The target is Alba, an archaeal protein that binds DNA and RNA.

Target sequence: MVQAAPSEEKGFQERRPERTSPPNHIYVGKKPVMSYAMSALIQLTQSDEIVVKARGMAISRAVDVAEIVSKRLGNNAFTVKDIKIDTELVGAGEEARNVSTIEIVVGKK

The starting design is an 89-residue minibinder: DEDDEELRRLLAELVRIKYESVKKNHVEEVGIIVNALIFIVRVLPDIVDDEFFKKVRLLLKALKKSGNPEFKKLRKKLIKALEEVEDDQ

Computed backbone of the complex, before any changes:
Amino acid sequence: MVQAAPSEEKGFQERRPERTSPPNHIYVGKKPVMSYAMSALIQLTQSDEIVVKARGMAISRAVDVAEIVSKRLGNNAFTVKDIKIDTELVGAGEEARNVSTIEIVVGKK
Amino acid sequence: DEDDEELRRLLAELVRIKYESVKKNHVEEVGIIVNALIFIVRVLPDIVDDEFFKKVRLLLKALKKSGNPEFKKLRKKLIKALEEVEDDQ
Repeated sequence: MVQAAPSEEKGFQERRPERTSPPNHIYVGKKPVMSYAMSALIQLTQSDEIVVKARGMAISRAVDVAEIVSKRLGNNAFTVKDIKIDTELVGAGEEARNVSTIEIVVGKK
Repeated sequence: DEDDEELRRLLAELVRIKYESVKKNHVEEVGIIVNALIFIVRVLPDIVDDEFFKKVRLLLKALKKSGNPEFKKLRKKLIKALEEVEDDQ
């Protein structure tokens, strides 16, 4: 008995739209850690907190960013408020894989 | 190189934000950014160029003009850090 093909909407709905990323969310990629830390500090002049986000191999770099912002750049004005770890499904169909994720909230003490 | 240009752009933005904070007499924010600039120039001296020094000189002038004792302290701290970077280059 062949089950009806699932709607393609599941795959498209799982893609994160980039239409309006909140300005205080920092997605850590391959740029120098200091680039993300400086961007985060700039955003903290305009927001009460920022969220450093990463997945997979970028997670350690996200921790570095949060530490630099809170311990080095911020003159002790900021601290890590919350850390969330989770798992995200990356890819589609049979090639989908679980990838670890982190979200680190940095804000005023 | 492309990374260096982005770092210089971000550094310039920090200096610009400080101008606004000095005008508003936001002592805490000025202190945060001065200390951040000091850290950045020590860790990444290769991105400190003539354009950065030009902008920072304007910032140093603004700190001096304020008359605020806390800005005077921050100005001295920043000057010392910049001299150390120049001496190492």

The site on Alba is a largely hydrophobic helical surface formed by M34, S35, M38, L41, I42 and T45, together with a neighboring helix end and loop running from R72 to F78. The binder covers it with its first two helices. All structures and binding effects described here are computed, not measured. Every substitution is in the binder, and each mutant is compared with the parent, the best design up to that point.

## Mutant 1: L10S/L44I

L10, in helix 1, packs on Alba's S35 and M38, and loop residue L44 on its M34. The pair is predicted to be harmful. S10 adds a hydrogen bond to S35 and I44 still reaches M34, but binder L14 loses Alba's L41 and I17 loses its T45, while other contacts form. The hydrogen bond may not repay the loss of leucine's nonpolar bulk.

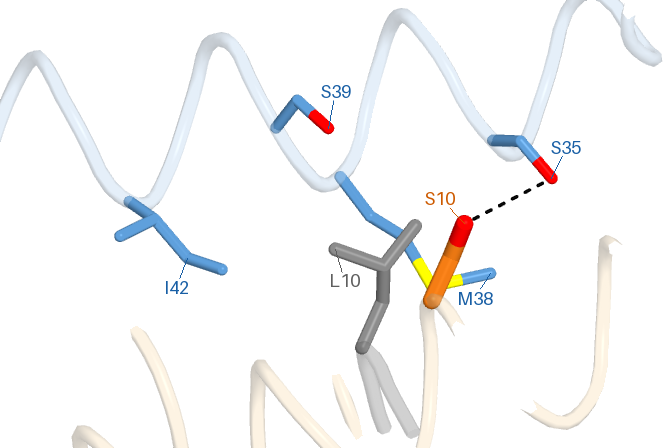
L10S beside Alba's S35, M38, S39 and I42, with the old side chain gray, the new one orange and target residues blue. Dashes in these pictures mark polar contacts in a single prediction; a bond that most other predictions lack is treated as absent in the text.

## Mutant 2: N35T/F39W

In helix 2, N35 hydrogen-bonds to Alba's N75, and F39 lies against its M34, R72 and L73. Changing both is predicted to be harmful. W39 additionally reaches Alba's I68, while T35 touches N75 without the hydrogen bond. Either the lost bond or the bulkier ring could be responsible.

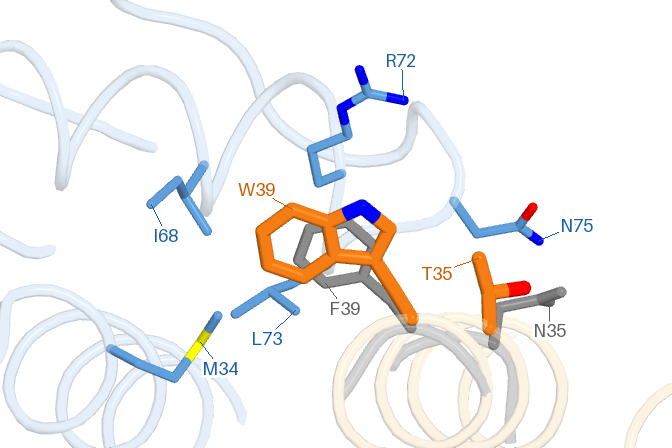
F39W and N35T with Alba's M34, I68, R72, L73 and N75.

## Mutant 3: D3I/A36V

D3 touches Alba's P32, and A36 sits against its L73. This mutant is predicted to be very harmful, and no reliable complex emerges. Branched valine may crowd a spot that alanine fits, though D3I also removes a charge favorable at a helix's start.

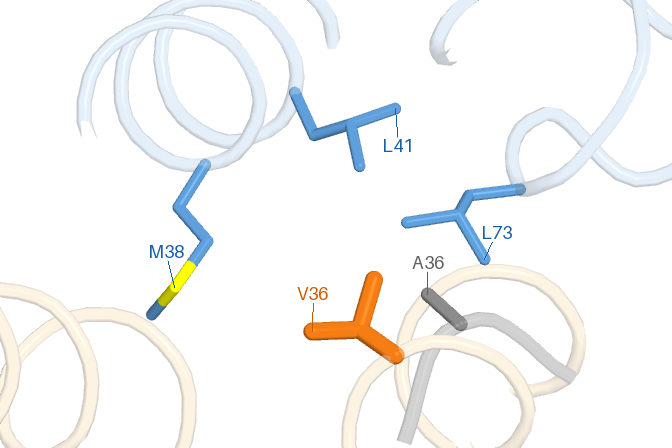
A36V near Alba's M38, L41 and L73.

## Mutant 4: A36V/F39I

A36 and F39 both contact Alba's L73, with the ring also covering M34 and R72. The substitutions are predicted to be very harmful, leaving the binding mode uncertain. A second failure involving V36 adds suspicion of crowding, but losing the broad aromatic face could also suffice.

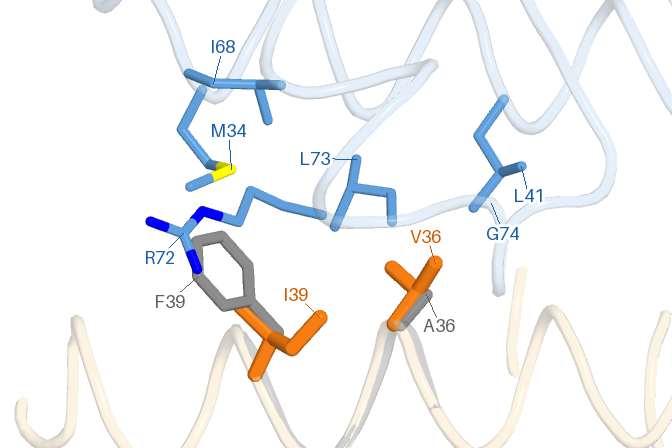
F39I and A36V, laid onto the parent's pose, near Alba's M34, R72 and L73.

## Mutant 5: L7M/L10F

L7 and L10 share Alba's S35 and M38, and L7 also touches M34. Replacing them is predicted to be strongly harmful, with no dependable docking. Both newcomers are hydrophobic, so shape is the likelier problem.

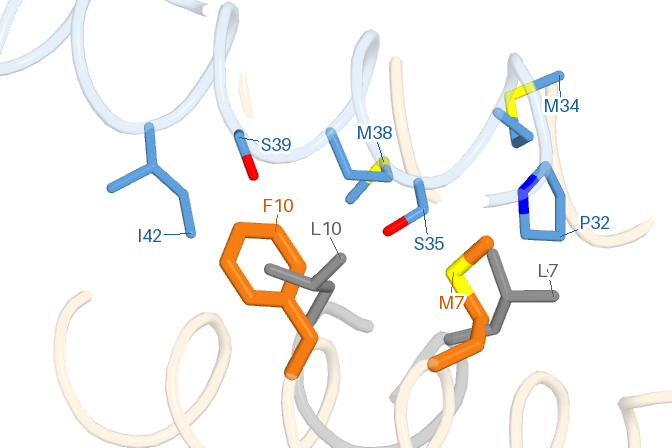
L7M and L10F near Alba's M34, S35, M38 and I42.

## Mutant 6: L14Y/I17V

L14 rests on Alba's M38, L41 and I42, and I17 on its I42 and T45. The change is predicted to be very harmful, and the binder finds no convincing position. Tyrosine may overfill this nonpolar patch while valine falls short of its edge.

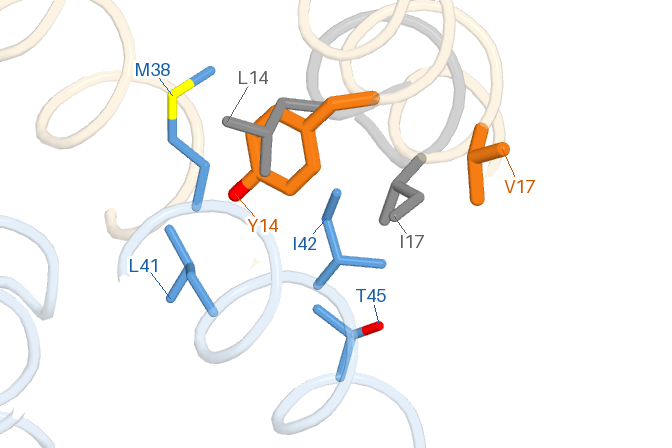
L14Y and I17V, laid onto the parent's pose, with Alba's M38, L41, I42 and T45.

## Mutant 7: I33L

I33, in helix 2, has no steady contact with Alba. Leucine here is predicted to be helpful. L33 packs on Alba's L41, although binder E29 loses its packing on T45. Moving the branch away from the backbone probably lets the side chain reach the hydrophobic surface, and also suits a helix. This mutant becomes the parent.

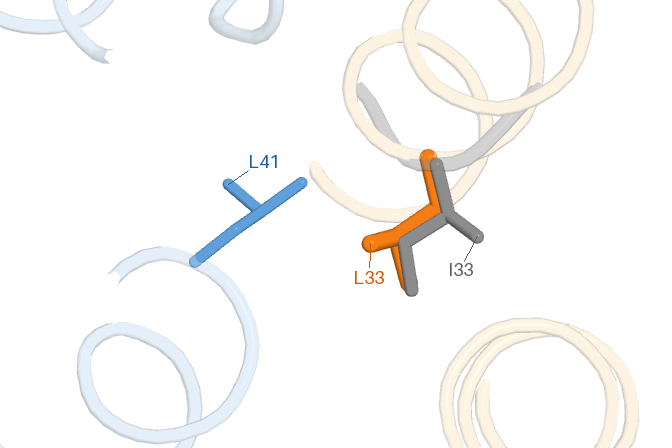
I33L beside Alba's L41.

## Mutant 8: D3L/I40L

D3 contacts Alba's P32, and I40 packs on its M38 and L73. Together the leucines are predicted to be very harmful, yielding no trustworthy complex. Position 40 may need isoleucine's shape, but this is also the second failure with a hydrophobic residue replacing D3.

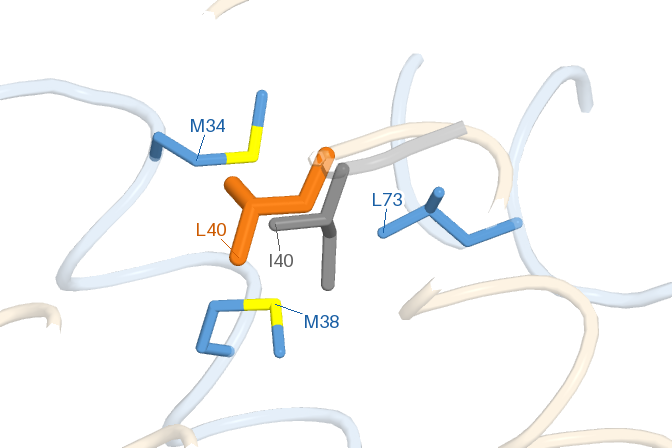
I40L with Alba's M34, M38 and L73.

## Mutant 9: L7Q/E86R

L7 packs on Alba's M34, S35 and M38, while E86, in helix 4, makes no steady contact. The pair is predicted to be helpful. Q7 gives up M34 but keeps M38 and hydrogen-bonds to S35, and R86 remains off the interface. An amide meeting the serine hydroxyl is a plausible reason, though the charge reversal may contribute. Both substitutions carry forward.

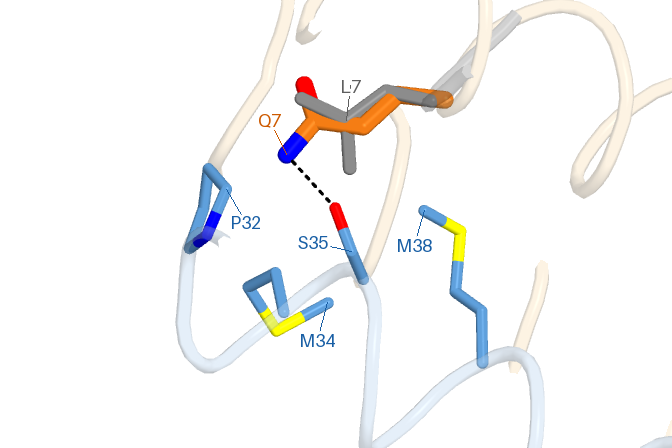
L7Q with Alba's P32, M34, S35 and M38.

## Mutant 10: E29K/L82M

E29 only grazes Alba's T45, and L82, in helix 4, has no regular target partner. These substitutions are predicted to be harmless but bring no gain, so the parent stays. Neither changes its own contacts. Binder E28 gains a salt bridge to Alba's K108 while L33 loses L41, effects that may cancel.

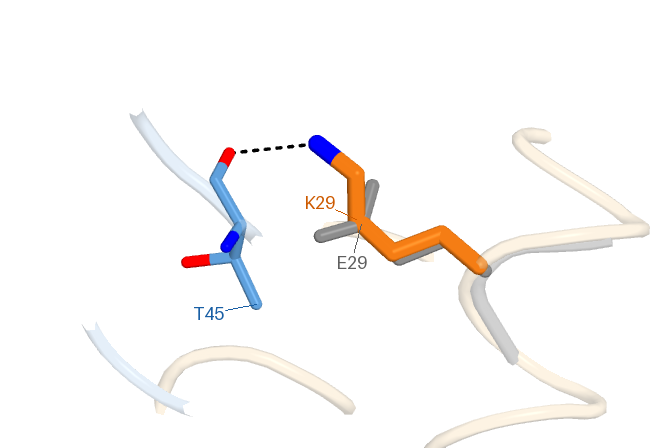
E29K near Alba's T45.

## Mutant 11: L14V/I32P

L14 covers Alba's M38, L41 and I42, and I32 its G74, A77 and F78. The mutant is predicted to be very harmful, with no credible bound arrangement. Proline probably distorts helix 2, and valine may leave a gap under helix 1.

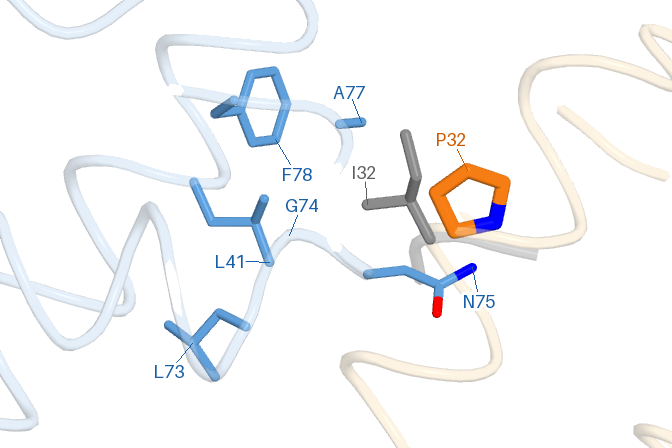
I32P, laid onto the parent's pose, near Alba's G74, A77 and F78.

## Mutant 12: L44F

L44 packs on Alba's M34 from a binder loop. Phenylalanine alone is predicted to be very harmful. F44 still touches M34, and binder L11 and L33 gain Alba's M38 and T45, respectively, so the contacts do not explain the drop. The ring may simply fit poorly.

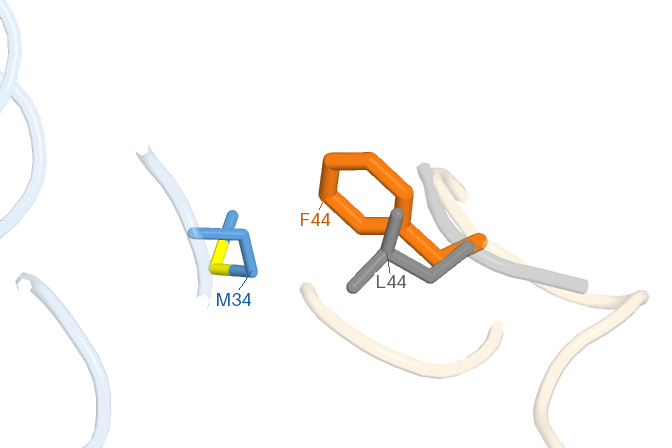
L44F beside Alba's M34, with the old binder laid onto the new pose.

## Mutant 13: L10Y/L14W

In the parent, L10 touches Alba's S35, M38 and I42, and L14 its M38, L41 and I42. The aromatic pair is predicted to be severely harmful, and no reliable placement remains. Large rings on successive turns may hold helix 1 away from the target.

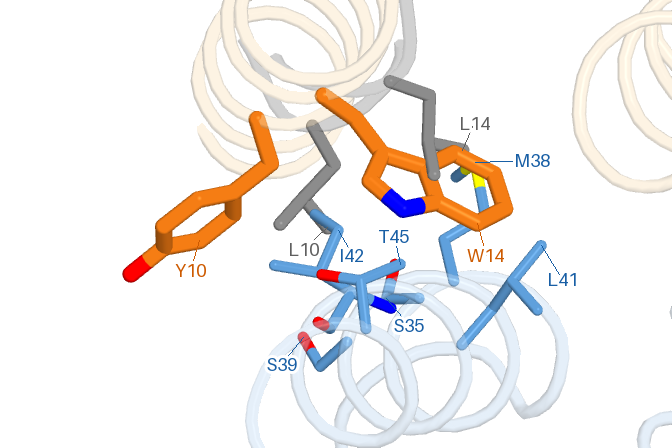
L14W and L10Y, laid onto the parent's pose, near Alba's S35, M38, L41 and I42.

## Mutant 14: A36S/D87A

A36 lies against Alba's L73, and D87, in helix 4, has no steady contact. This combination is predicted to be helpful. S36 keeps L73 and hydrogen-bonds to the backbone of Alba's G74, and binder L33 picks up T45. Serine probably stays small enough to fit while satisfying an exposed backbone group. A87 stays off the interface, though its share is unresolved. This is the new parent.

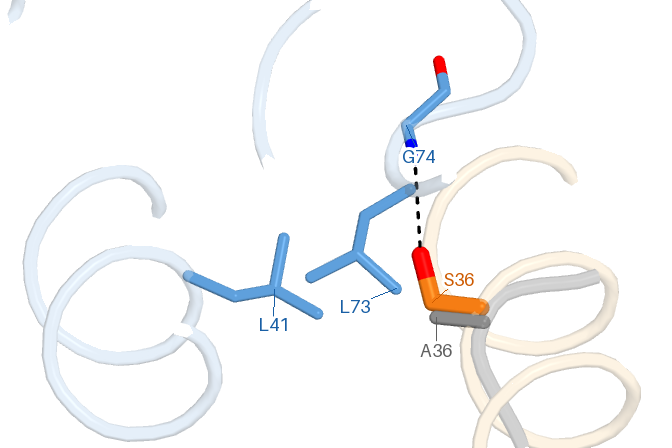
A36S with Alba's L41, L73 and G74.

## Mutant 15: G31A/N35S

G31 brushes Alba's N75, and N35 now packs on it without a hydrogen bond. The pair is predicted to be harmless, with no advantage, and is not kept. A31 and S35 in the binder make much the same contacts, although L33 loses Alba's T45. This edge appears tolerant of small residues.

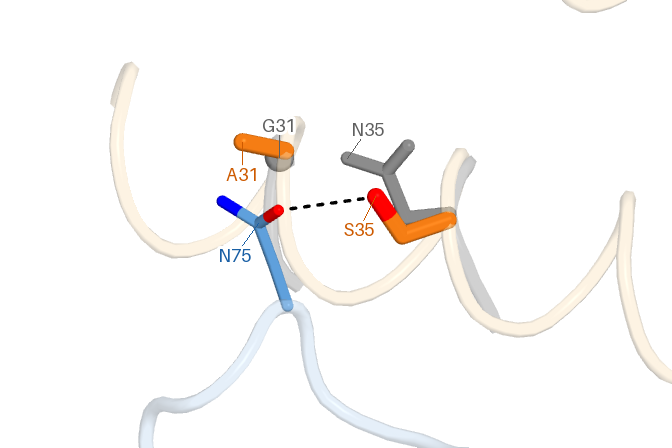
N35S and G31A near Alba's N75.

## Mutant 16: L10M/E13P

L10 contacts Alba's S35, M38 and I42, and E13 also packs on I42. The change is predicted to be very harmful, leaving no well-defined complex. Proline in the middle of helix 1 is the likely cause, so little can be concluded about methionine.

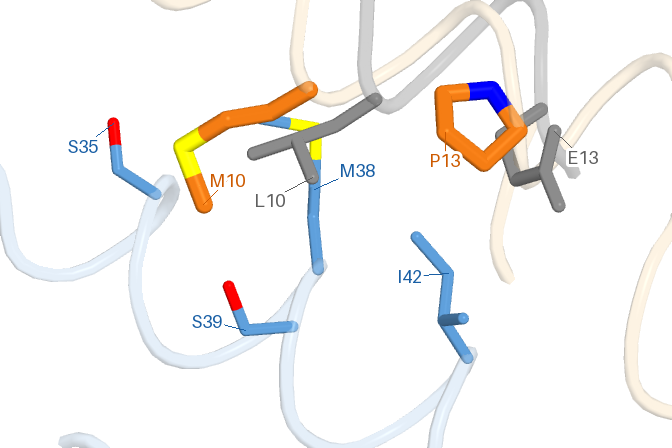
L10M and E13P with Alba's S35, M38, S39 and I42.

## Mutant 17: E13Q/K18A

E13 leans on Alba's I42, while K18 has no steady target contact. Neutralizing both is predicted to be helpful. The contacts are unchanged and do not explain the gain. Uncharged glutamine may sit better beside isoleucine, or alanine may stabilize helix 1. Both enter the parent.

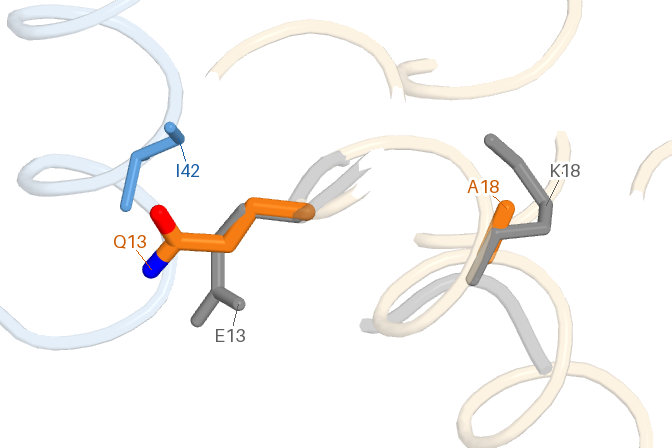
E13Q and K18A with Alba's I42.

## Mutant 18: L11M/E28Q

L11 scarcely reaches Alba's M38, and E28 forms a salt bridge with its K108 in the current parent. The substitutions are predicted to be harmless, changing little, and the parent is retained. M11 stays marginal and Q28 loses the bridge, suggesting that this ion pair contributes little.

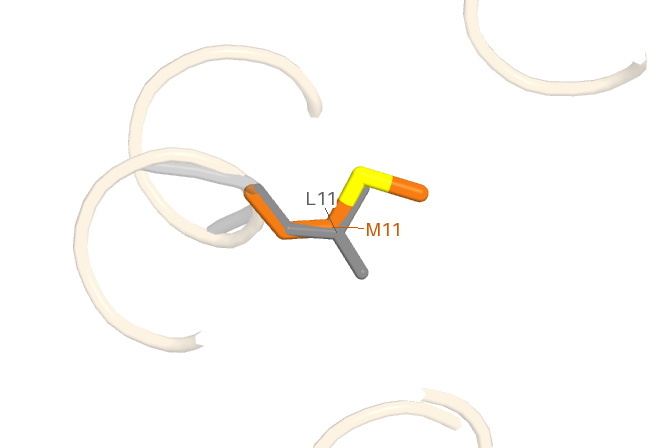
L11M, with no target residue close enough to be drawn.

## Mutant 19: Q7I/S36R

Q7 hydrogen-bonds to Alba's S35 and packs on M38, while S36 touches its L73 and bonds to the G74 backbone. The pair is predicted to be very harmful, with no dependable binding mode. Isoleucine cannot make glutamine's hydrogen bond, and arginine is probably too large for position 36.

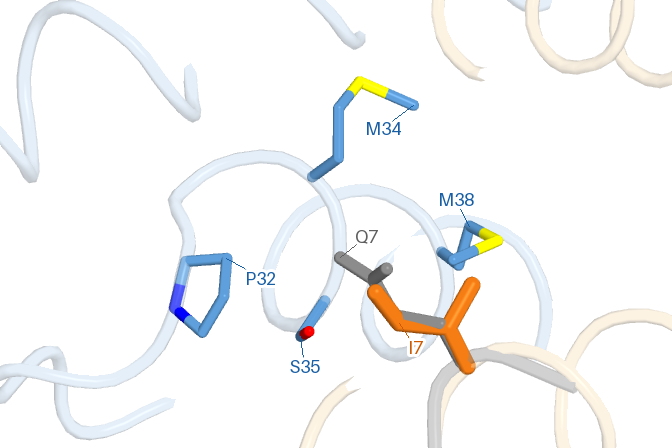
Q7I, laid onto the parent's pose, with Alba's P32, M34, S35 and M38.

## What Alba wants from a binder

The best design is mutant 17, carrying L7Q/E13Q/K18A/I33L/A36S/E86R/D87A. It is predicted to be far better than the start, with a confidently modelled interface.

Final sequence: DEDDEEQRRLLAQLVRIAYESVKKNHVEEVGILVNSLIFIVRVLPDIVDDEFFKKVRLLLKALKKSGNPEFKKLRKKLIKALEEVRADQ

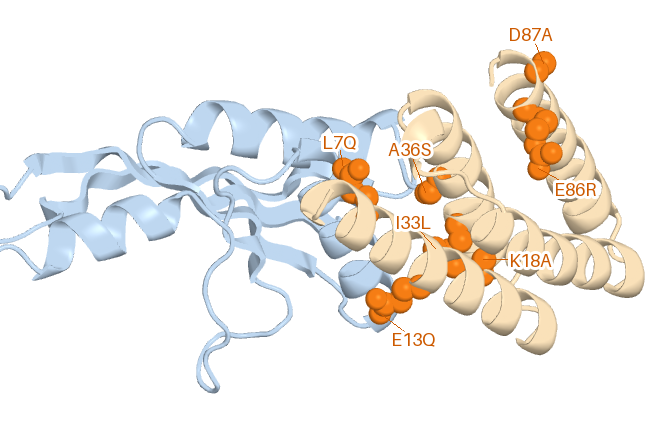
The final complex, with Alba pale blue, the binder pale orange and side chains that differ from the start as orange spheres.

The predictions favor a closely fitted hydrophobic core. Binder L10, L14, I17 and L33 cover Alba's M38, L41, I42 and T45. F39, I40, V43 and L44 gather around its M34 and L73, and I32 meets its G74, A77 and F78. Apart from F39, these positions appear to suit aliphatic side chains, with leucine preferred over isoleucine at 33.

Around that core, the predictions favor neutral polar residues: glutamine at 7 for Alba's S35, a small serine at 36 for its G74 backbone, and glutamine at 13 beside its I42. Each arrived with a second substitution, so its individual benefit is inferred. Binder E6 and E28 pair with Alba's K31 and K108, although the latter bridge seems dispensable.

The clearest thing to avoid is phenylalanine at 44. Paired substitutions also argue against aromatics at 10 and 14, valine or arginine at 36, hydrophobic replacements for D3, and proline within either interface helix. Extra contacts alone do not guarantee better predicted binding.